# Fitting a helical minibinder to an acidic site

The site on this target, an FeS cluster biogenesis domain-containing protein from leotiomyceta, posed a mixed chemical problem. Acidic side chains, which need water or polar partners, lay beside exposed hydrophobic ones, which favor burial. A 94-residue minibinder had to accommodate both.

Target sequence: MTITPRASRRLSEITRKDNKPKTCLRISVESGGCHGFQYLMSLTSTDKVSREEDTLFEADDGTEAKVVLDEPSLELLKGSKVDYTMELIGSQFKIVDNPLATSSCGCGTSFDIKA

Starting binder: SSRLRLIRIQLAIQSRQILRRFIEREEAAGPGVEITEADIDAPLAALRDYFRELVAERGLSPEEVREVERVLRKLQRKMRRKIRLFRERRAARQ

Folding the sequences together gives this model.
Amino acid sequence: MTITPRASRRLSEITRKDNKPKTCLRISVESGGCHGFQYLMSLTSTDKVSREEDTLFEADDGTEAKVVLDEPSLELLKGSKVDYTMELIGSQFKIVDNPLATSSCGCGTSFDIKA
Amino acid sequence: SSRLRLIRIQLAIQSRQILRRFIEREEAAGPGVEITEADIDAPLAALRDYFRELVAERGLSPEEVREVERVLRKLQRKMRRKIRLFRERRAARQ
């Protein structure tokens, strides 16, 4: 998984503003919705990362931005990028360039995968 | 095969969702409510029910069913371990 400069900058801003150096972004794939799967994003702490079941990704751009995925989510998100966008209706982290995704809703929060 | 890989991933995600819902419910109920072995069997049965739905929906061959059932049993063992660990940790807090 790759962390874009926009996503890393936003995560670093959140970490600094909250004065919580252990902040990381958890990305999960959940079942449900009209397309079968959804991306879920939440802020968490590196203290809550399981050494056995989680994979931690660090940005390579000099920031301390960190993203964590569990094993099944990693299987569906390999080769994807996490980005941060500012849109008319709001700002959000989102997944882009998911190699397995074949369709999604217009908002980009749900997807189907290739058979 | 790629369809068996997908089914394995779907089982793993469903297992995580079932476990999370079980733990959340038990935390909301509080430490005074005992978690029995019958309580642990319920989420395991729920995962097997989901497995059966996938088999029927995808029309898996008997060989494919055997392969996916091995994965199911592995996930059920892992789920049981995690629920028992949660029970131990909660009891230790009392």

All structures and changes in binding described here were predicted, not measured.

Binder helix 1 supplied most of the starting interface. Its L6, I9, A12 and I13 rested against target I113, L76, P72 and F37, respectively, while its R5, R16 and R20 paired with target carboxylates. On helix 3, K82 paired with target E53. Each trial edited the baseline, the best binder so far. Below, residues belong to the binder unless marked as the target's.

## Trial 1

L6→K + R16→K + K78→Y was predicted to weaken binding greatly. No reliable complex emerged. L6 had covered target I113, and R16 had bridged target E30 and D70, so the lysines may have put charge on a hydrophobic patch and disrupted a polar network.

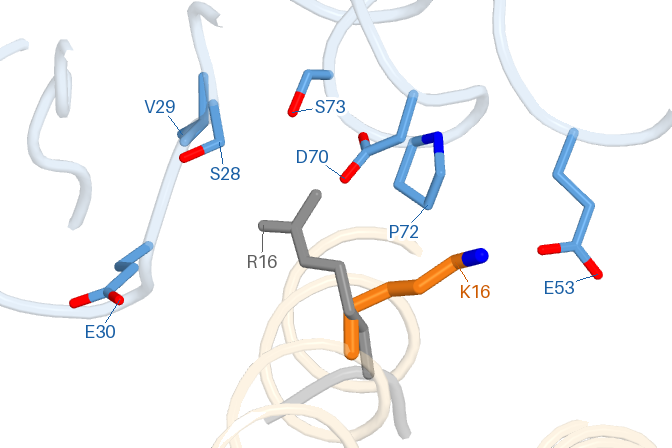
R16→K near target V29, E30 and D70, with the old side chain gray, the new one orange and target residues blue. Only one of the repeated predictions is pictured each time, with dashes for its possible hydrogen bonds; only those that persist from model to model count as bonds in the text.

## Trial 2

Per the prediction, I13→H + R16→Y + K82→Q appeared to compromise binding severely. The binder could not be placed with confidence. Disturbing I13's packing against target F37 while removing two salt-bridging side chains was a plausible cause.

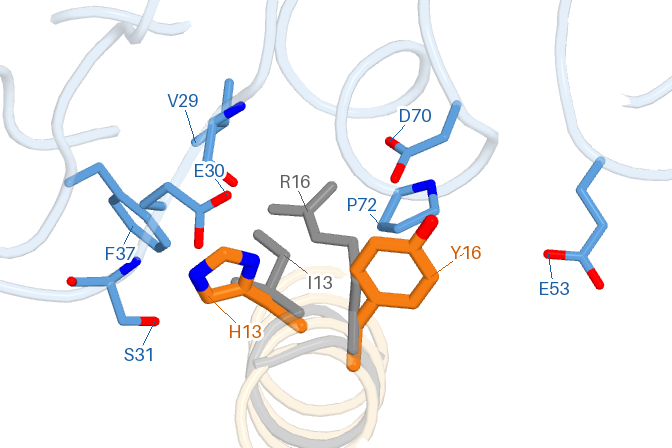
R16→Y + I13→H laid onto the baseline's pose, near target E30, F37 and D70.

## Trial 3

In the model, the R16→I + Q17→T variant seemed to bind about as strongly as the baseline. I16 traded arginine's polar network for packing against target D70 and P72, and T17 leaned on target E30 without glutamine's hydrogen bonds. R21 picked up a salt bridge to target E30, perhaps compensating. The edits were not kept.

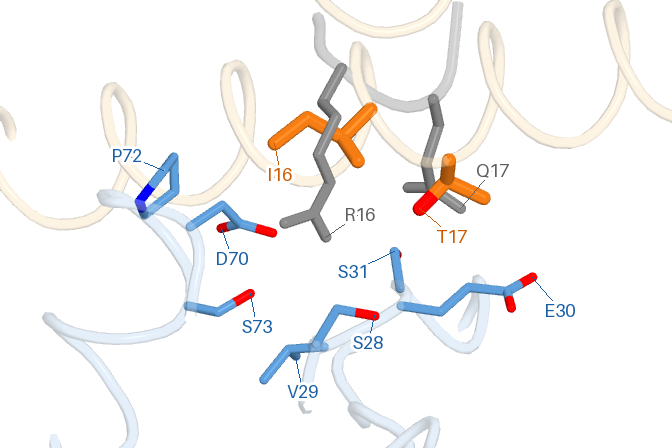
R16→I + Q17→T beside target E30, S31, D70 and P72.

## Trial 4

The call for Q10→M + Q17→E + E26→Y was that predicted binding stayed flat. M10 only grazed target F37, and Y26 made no lasting contact. E17 gave up hydrogen bonds and brought negative charge near target E30; the contacts did not explain why this was tolerated. The baseline stood.

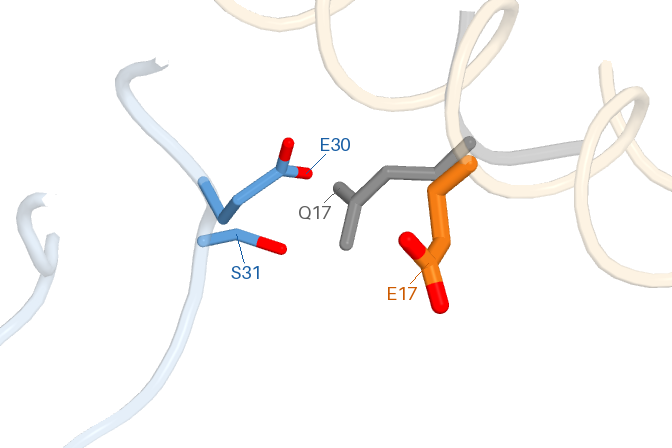
Q17→E beside target E30 and S31.

## Trial 5

Per the model, R5→H + Q10→E + K78→R probably did not alter affinity. Position 5's salt bridge to target E75 became a hydrogen bond, and position 10 loosened against target F37. A new bridge from R78 on helix 3 to target E53 may have offset these losses. Nothing was carried forward.

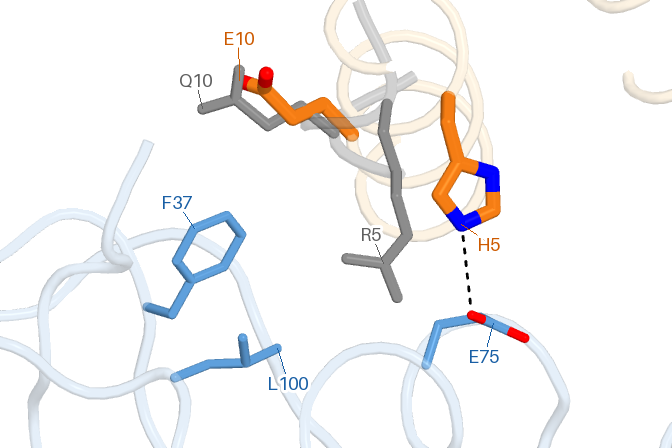
R5→H + Q10→E near target F37, E75 and L100.

## Trial 6

L6→M + I13→W + R20→Y sharply weakened predicted binding. The variant had no dependable placement. Tryptophan may have been too bulky where I13 met target E30 and F37, and tyrosine could not reproduce R20's salt bridge to target E30.

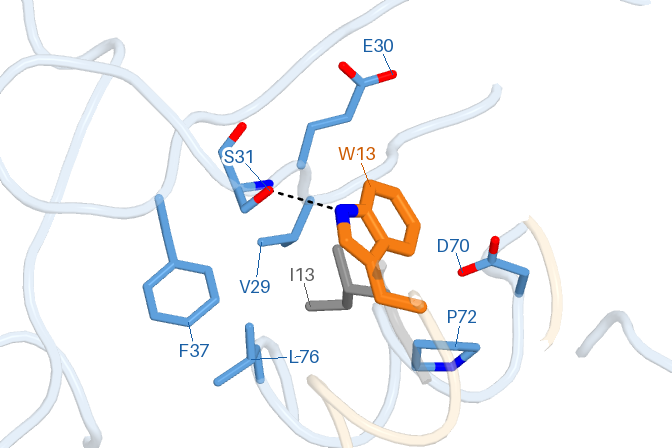
I13→W among target E30, F37, P72 and L76.

## Trial 7

As computed, S2→I + R20→S + K82→Y appeared to compromise binding badly. The docking was uncertain. S2 had only brushed target A115, so the likelier cost was removing the charges that paired with target E30 and E53.

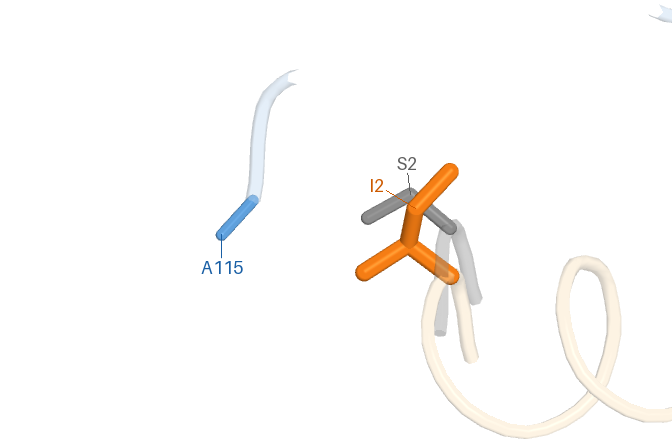
S2→I beside target A115.

## Trial 8

The I9→L + K78→R variant seemed, in the model, to bind less strongly than the baseline. L9 retained packing against target E75 and L76 and also reached target P72, while Y50 gained a hydrogen bond to the target's G33 backbone. R78 found no stable partner, but K78 had contributed little contact. These changes did not account for the decline.

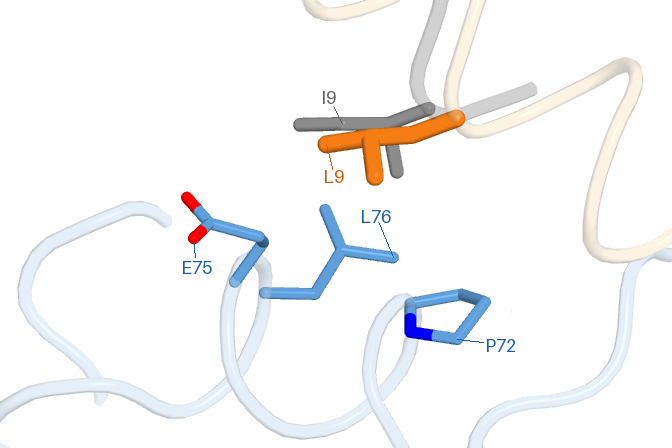
I9→L near target P72, E75 and L76.

## Trial 9

For R5→I + R20→K + K82→R, predicted binding was far down. No convincing bound arrangement was found. Isoleucine could not replace R5's salt bridge to target E75. The other edits preserved charge but changed reach and hydrogen-bond geometry, which may have mattered at target E30 and E53.

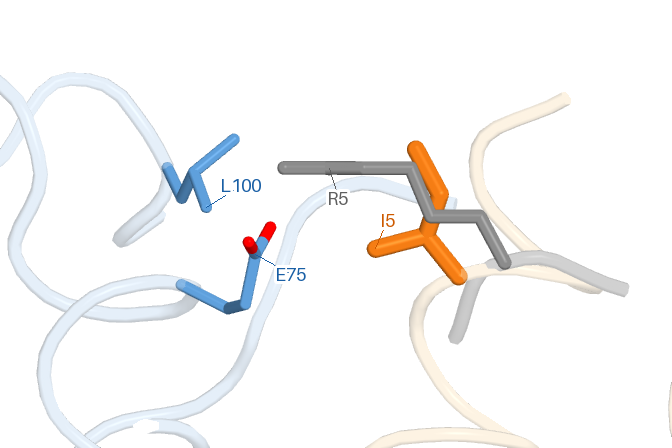
R5→I near target E75 and L100.

## Trial 10

Per the model, R5→N + R8→I + R16→Y probably lowered affinity greatly. The complex was too uncertain to read. R8 had lacked a steady partner, but R5 and R16 had both engaged carboxylates, and shedding so much positive charge likely suited this acidic surface poorly.

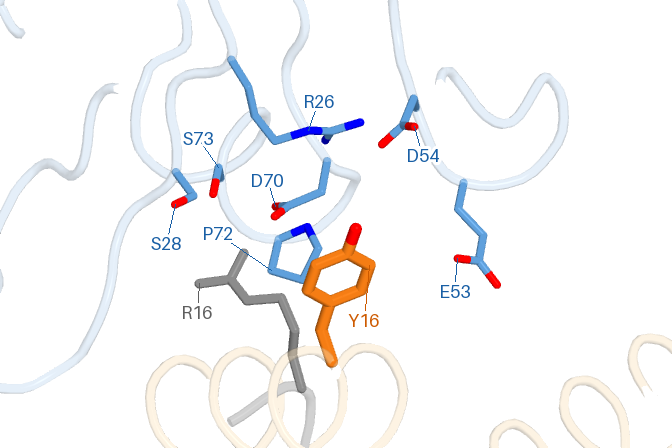
R16→Y near target E53, D70, P72 and S73.

## Trial 11

I9→Y + I13→N + R20→Y was predicted to weaken binding drastically. The binder's position was unresolved. A bulky ring and a polar amide may have spoiled the isoleucines' fit against target L76 and F37, compounding the loss of R20's charge.

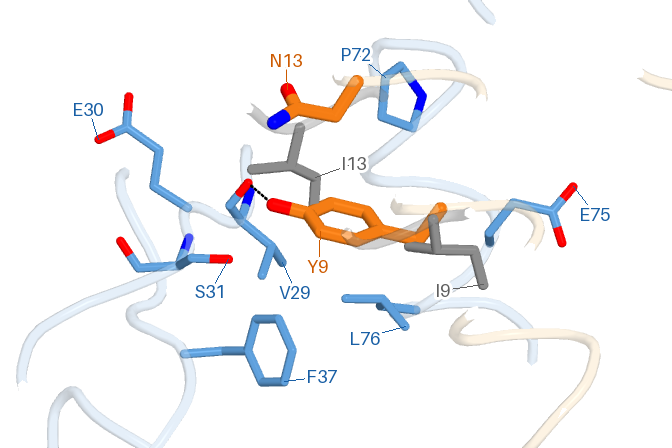
I9→Y + I13→N near target E30, F37, E75 and L76.

## Trial 12

Per the prediction, R5→F + Q10→M + Q17→N appeared to boost binding. R5 had paired with target E75 but also sat near the target's own positively charged K78. F5 instead lay against target L76 and I113. M10 maintained packing against target F37, and N17 kept a hydrogen bond to target E30 while losing those to target S31.

Burying hydrophobic surface under the ring and relieving repulsion plausibly helped, though no edit was tested alone. This variant became the baseline.

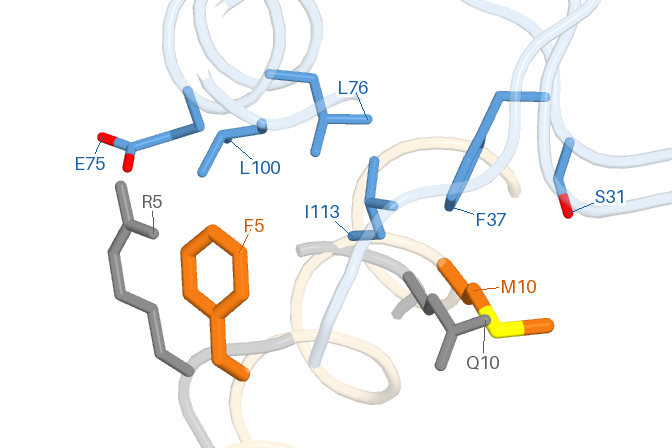
R5→F + Q10→M near target F37, E75, L76 and I113.

## Trial 13

The modelled F5→Q + L6→P + K78→I variant seemed to bind less strongly than the baseline. Q5 lost the ring's hydrophobic contacts, and P6, a poor helix former, touched target I113 but no longer target F37. I78 removed a salt bridge that K78 now made to target E71. A new bridge from R89 to target E52 apparently fell short of compensating.

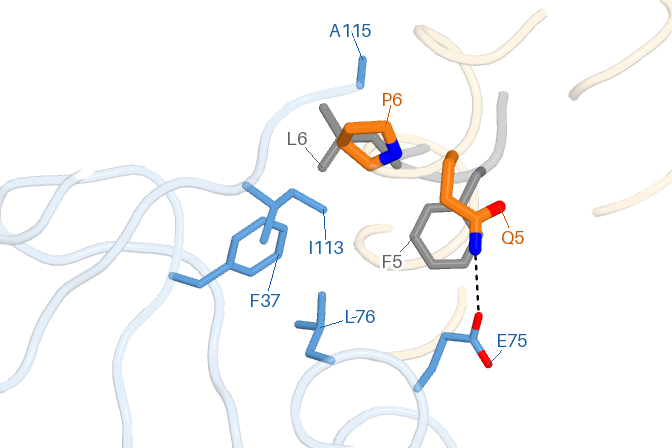
F5→Q + L6→P near target F37, L76 and I113.

## Trial 14

The call for A12→M + K82→R was that predicted binding went up. Alanine had reached only target P72, whereas the longer, flexible methionine also lay along target E71 and E75. Even glutamates offer nonpolar carbons for packing.

R82 preserved the bridge to target E53 and, with L85, packed against target E52. R8 gained a bridge to target E75, and I13 reached target P72. The broader interface likely helped, and both edits entered the baseline.

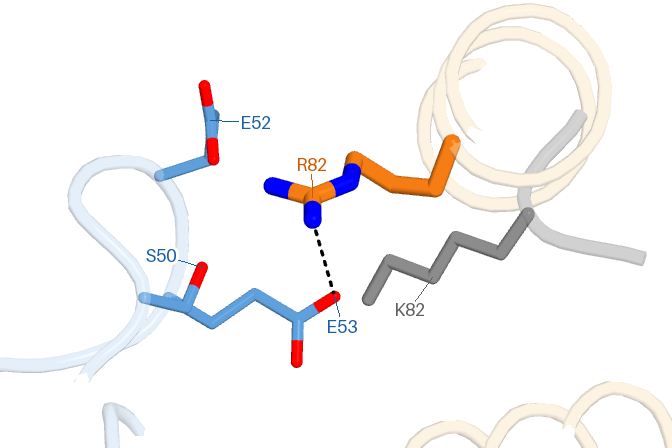
K82→R beside target S50, E52 and E53.

## Trial 15

Per the model, F5→I + R16→K probably lowered affinity steeply. No trustworthy complex resulted. F5 had spanned target L76, L100 and I113, while R16 had linked target E30, D70 and the target's V29 backbone. Isoleucine and lysine conserved hydrophobicity and charge, but perhaps not the shapes these contacts required.

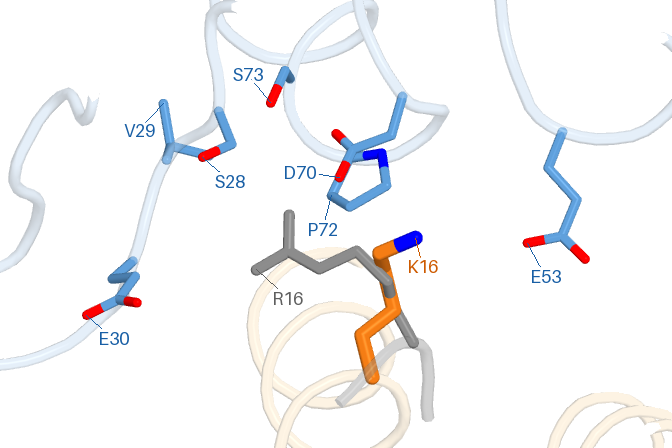
R16→K near target V29, E30, D70 and P72.

## Trial 16

I9→V + L19→Q + E37→D improved predicted binding. The smaller V9 stayed against target L76 but let go of target F37 and E75. On helix 1, Q19 hydrogen-bonded to target E53, which leucine had scarcely reached. D37 on helix 2 remained off the interface.

R82 gained a bridge to target E71, while some packing against target V29 and E52 disappeared. Better polar pairing may have outweighed the lost packing. All three edits were carried forward.

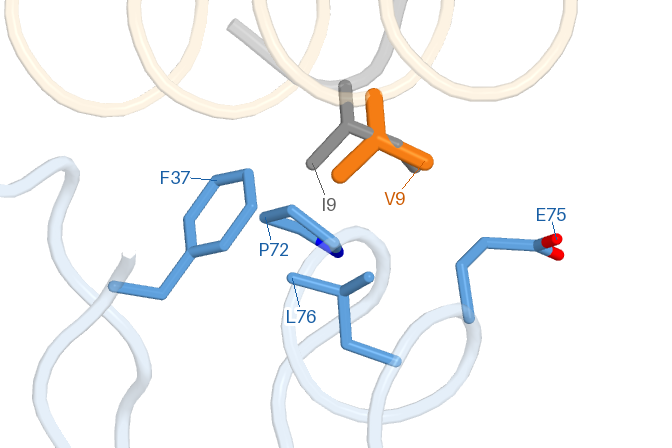
I9→V near target F37, P72, E75 and L76.

## Trial 17

As computed, R8→N + M12→N + R82→I appeared to compromise binding severely. N8 lost the bridge to target E75, and I82 lost the one to target E71 despite resting against target E52 and E53. N12 hydrogen-bonded to target E75 but packed only against target P72. That bond was probably a poor exchange for the lost charge pairs and packing.

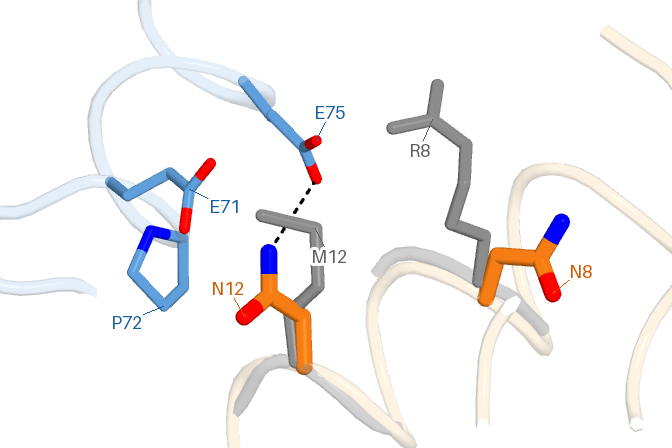
M12→N + R8→N near target E71, P72 and E75.

## Trial 18

In the model, the R8→N + N17→Y variant seemed to bind far less strongly than the baseline. Positions 8 and 17 lost their hold on target E75 and E30, respectively. Elsewhere, F5 shifted from target I113 to target E75, Q19 lost its hydrogen bond, and R82 lost its salt bridge. Although R81 gained a bridge to target E52, the disturbance had apparently spread across the interface.

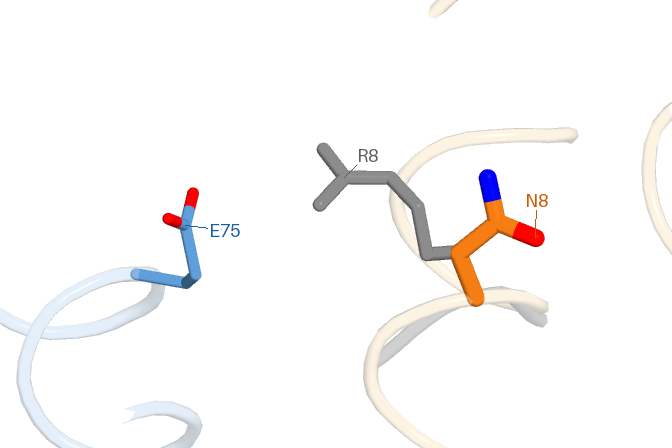
R8→N beside target E75.

## The resulting design

The best design came from trial 16 and was predicted to bind far better than the start. It carried R5→F + I9→V + Q10→M + A12→M + Q17→N + L19→Q + E37→D + K82→R.

Final binder: SSRLFLIRVMLMIQSRNIQRRFIEREEAAGPGVEITDADIDAPLAALRDYFRELVAERGLSPEEVREVERVLRKLQRKMRRRIRLFRERRAARQ

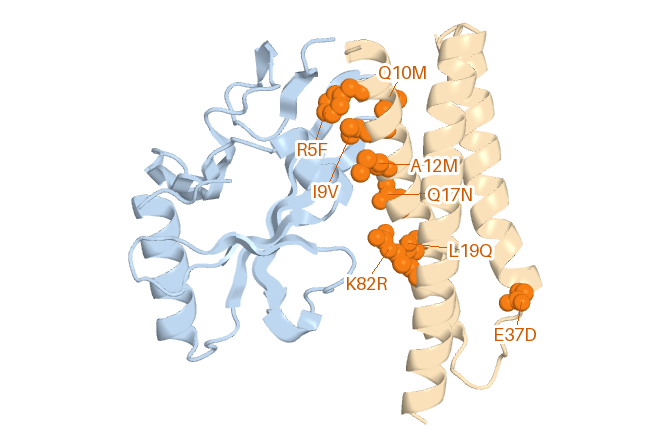
The final complex, with the target pale blue, the binder pale orange and side chains that differ from the start as orange spheres.

## What this target wants

The predictions favored a hydrophobic stripe along helix 1: aromatic F5 over target L76, L100 and I113, aliphatic L6 and I13 against target F37, compact V9 on target L76, and a long M12 across target E71, P72 and E75.

Around that stripe, they favored positive charges facing carboxylates: R8 at target E75, R16 at target E30 and D70, R20 at target E30, and helix 3's K78, R82 and R89 along target E52, E53 and E71. The amides N17 and Q19 added hydrogen bonds to target E30 and E53.

The predictions disfavored variants that replaced F5, L6, R8, I13 or R20, or put leucine or tyrosine at position 9. Lysine or tyrosine at position 16 also accompanied large losses, although isoleucine was tolerated in a variant where R21 reached target E30. Because edits always came in groups, each of these preferences remained an inference.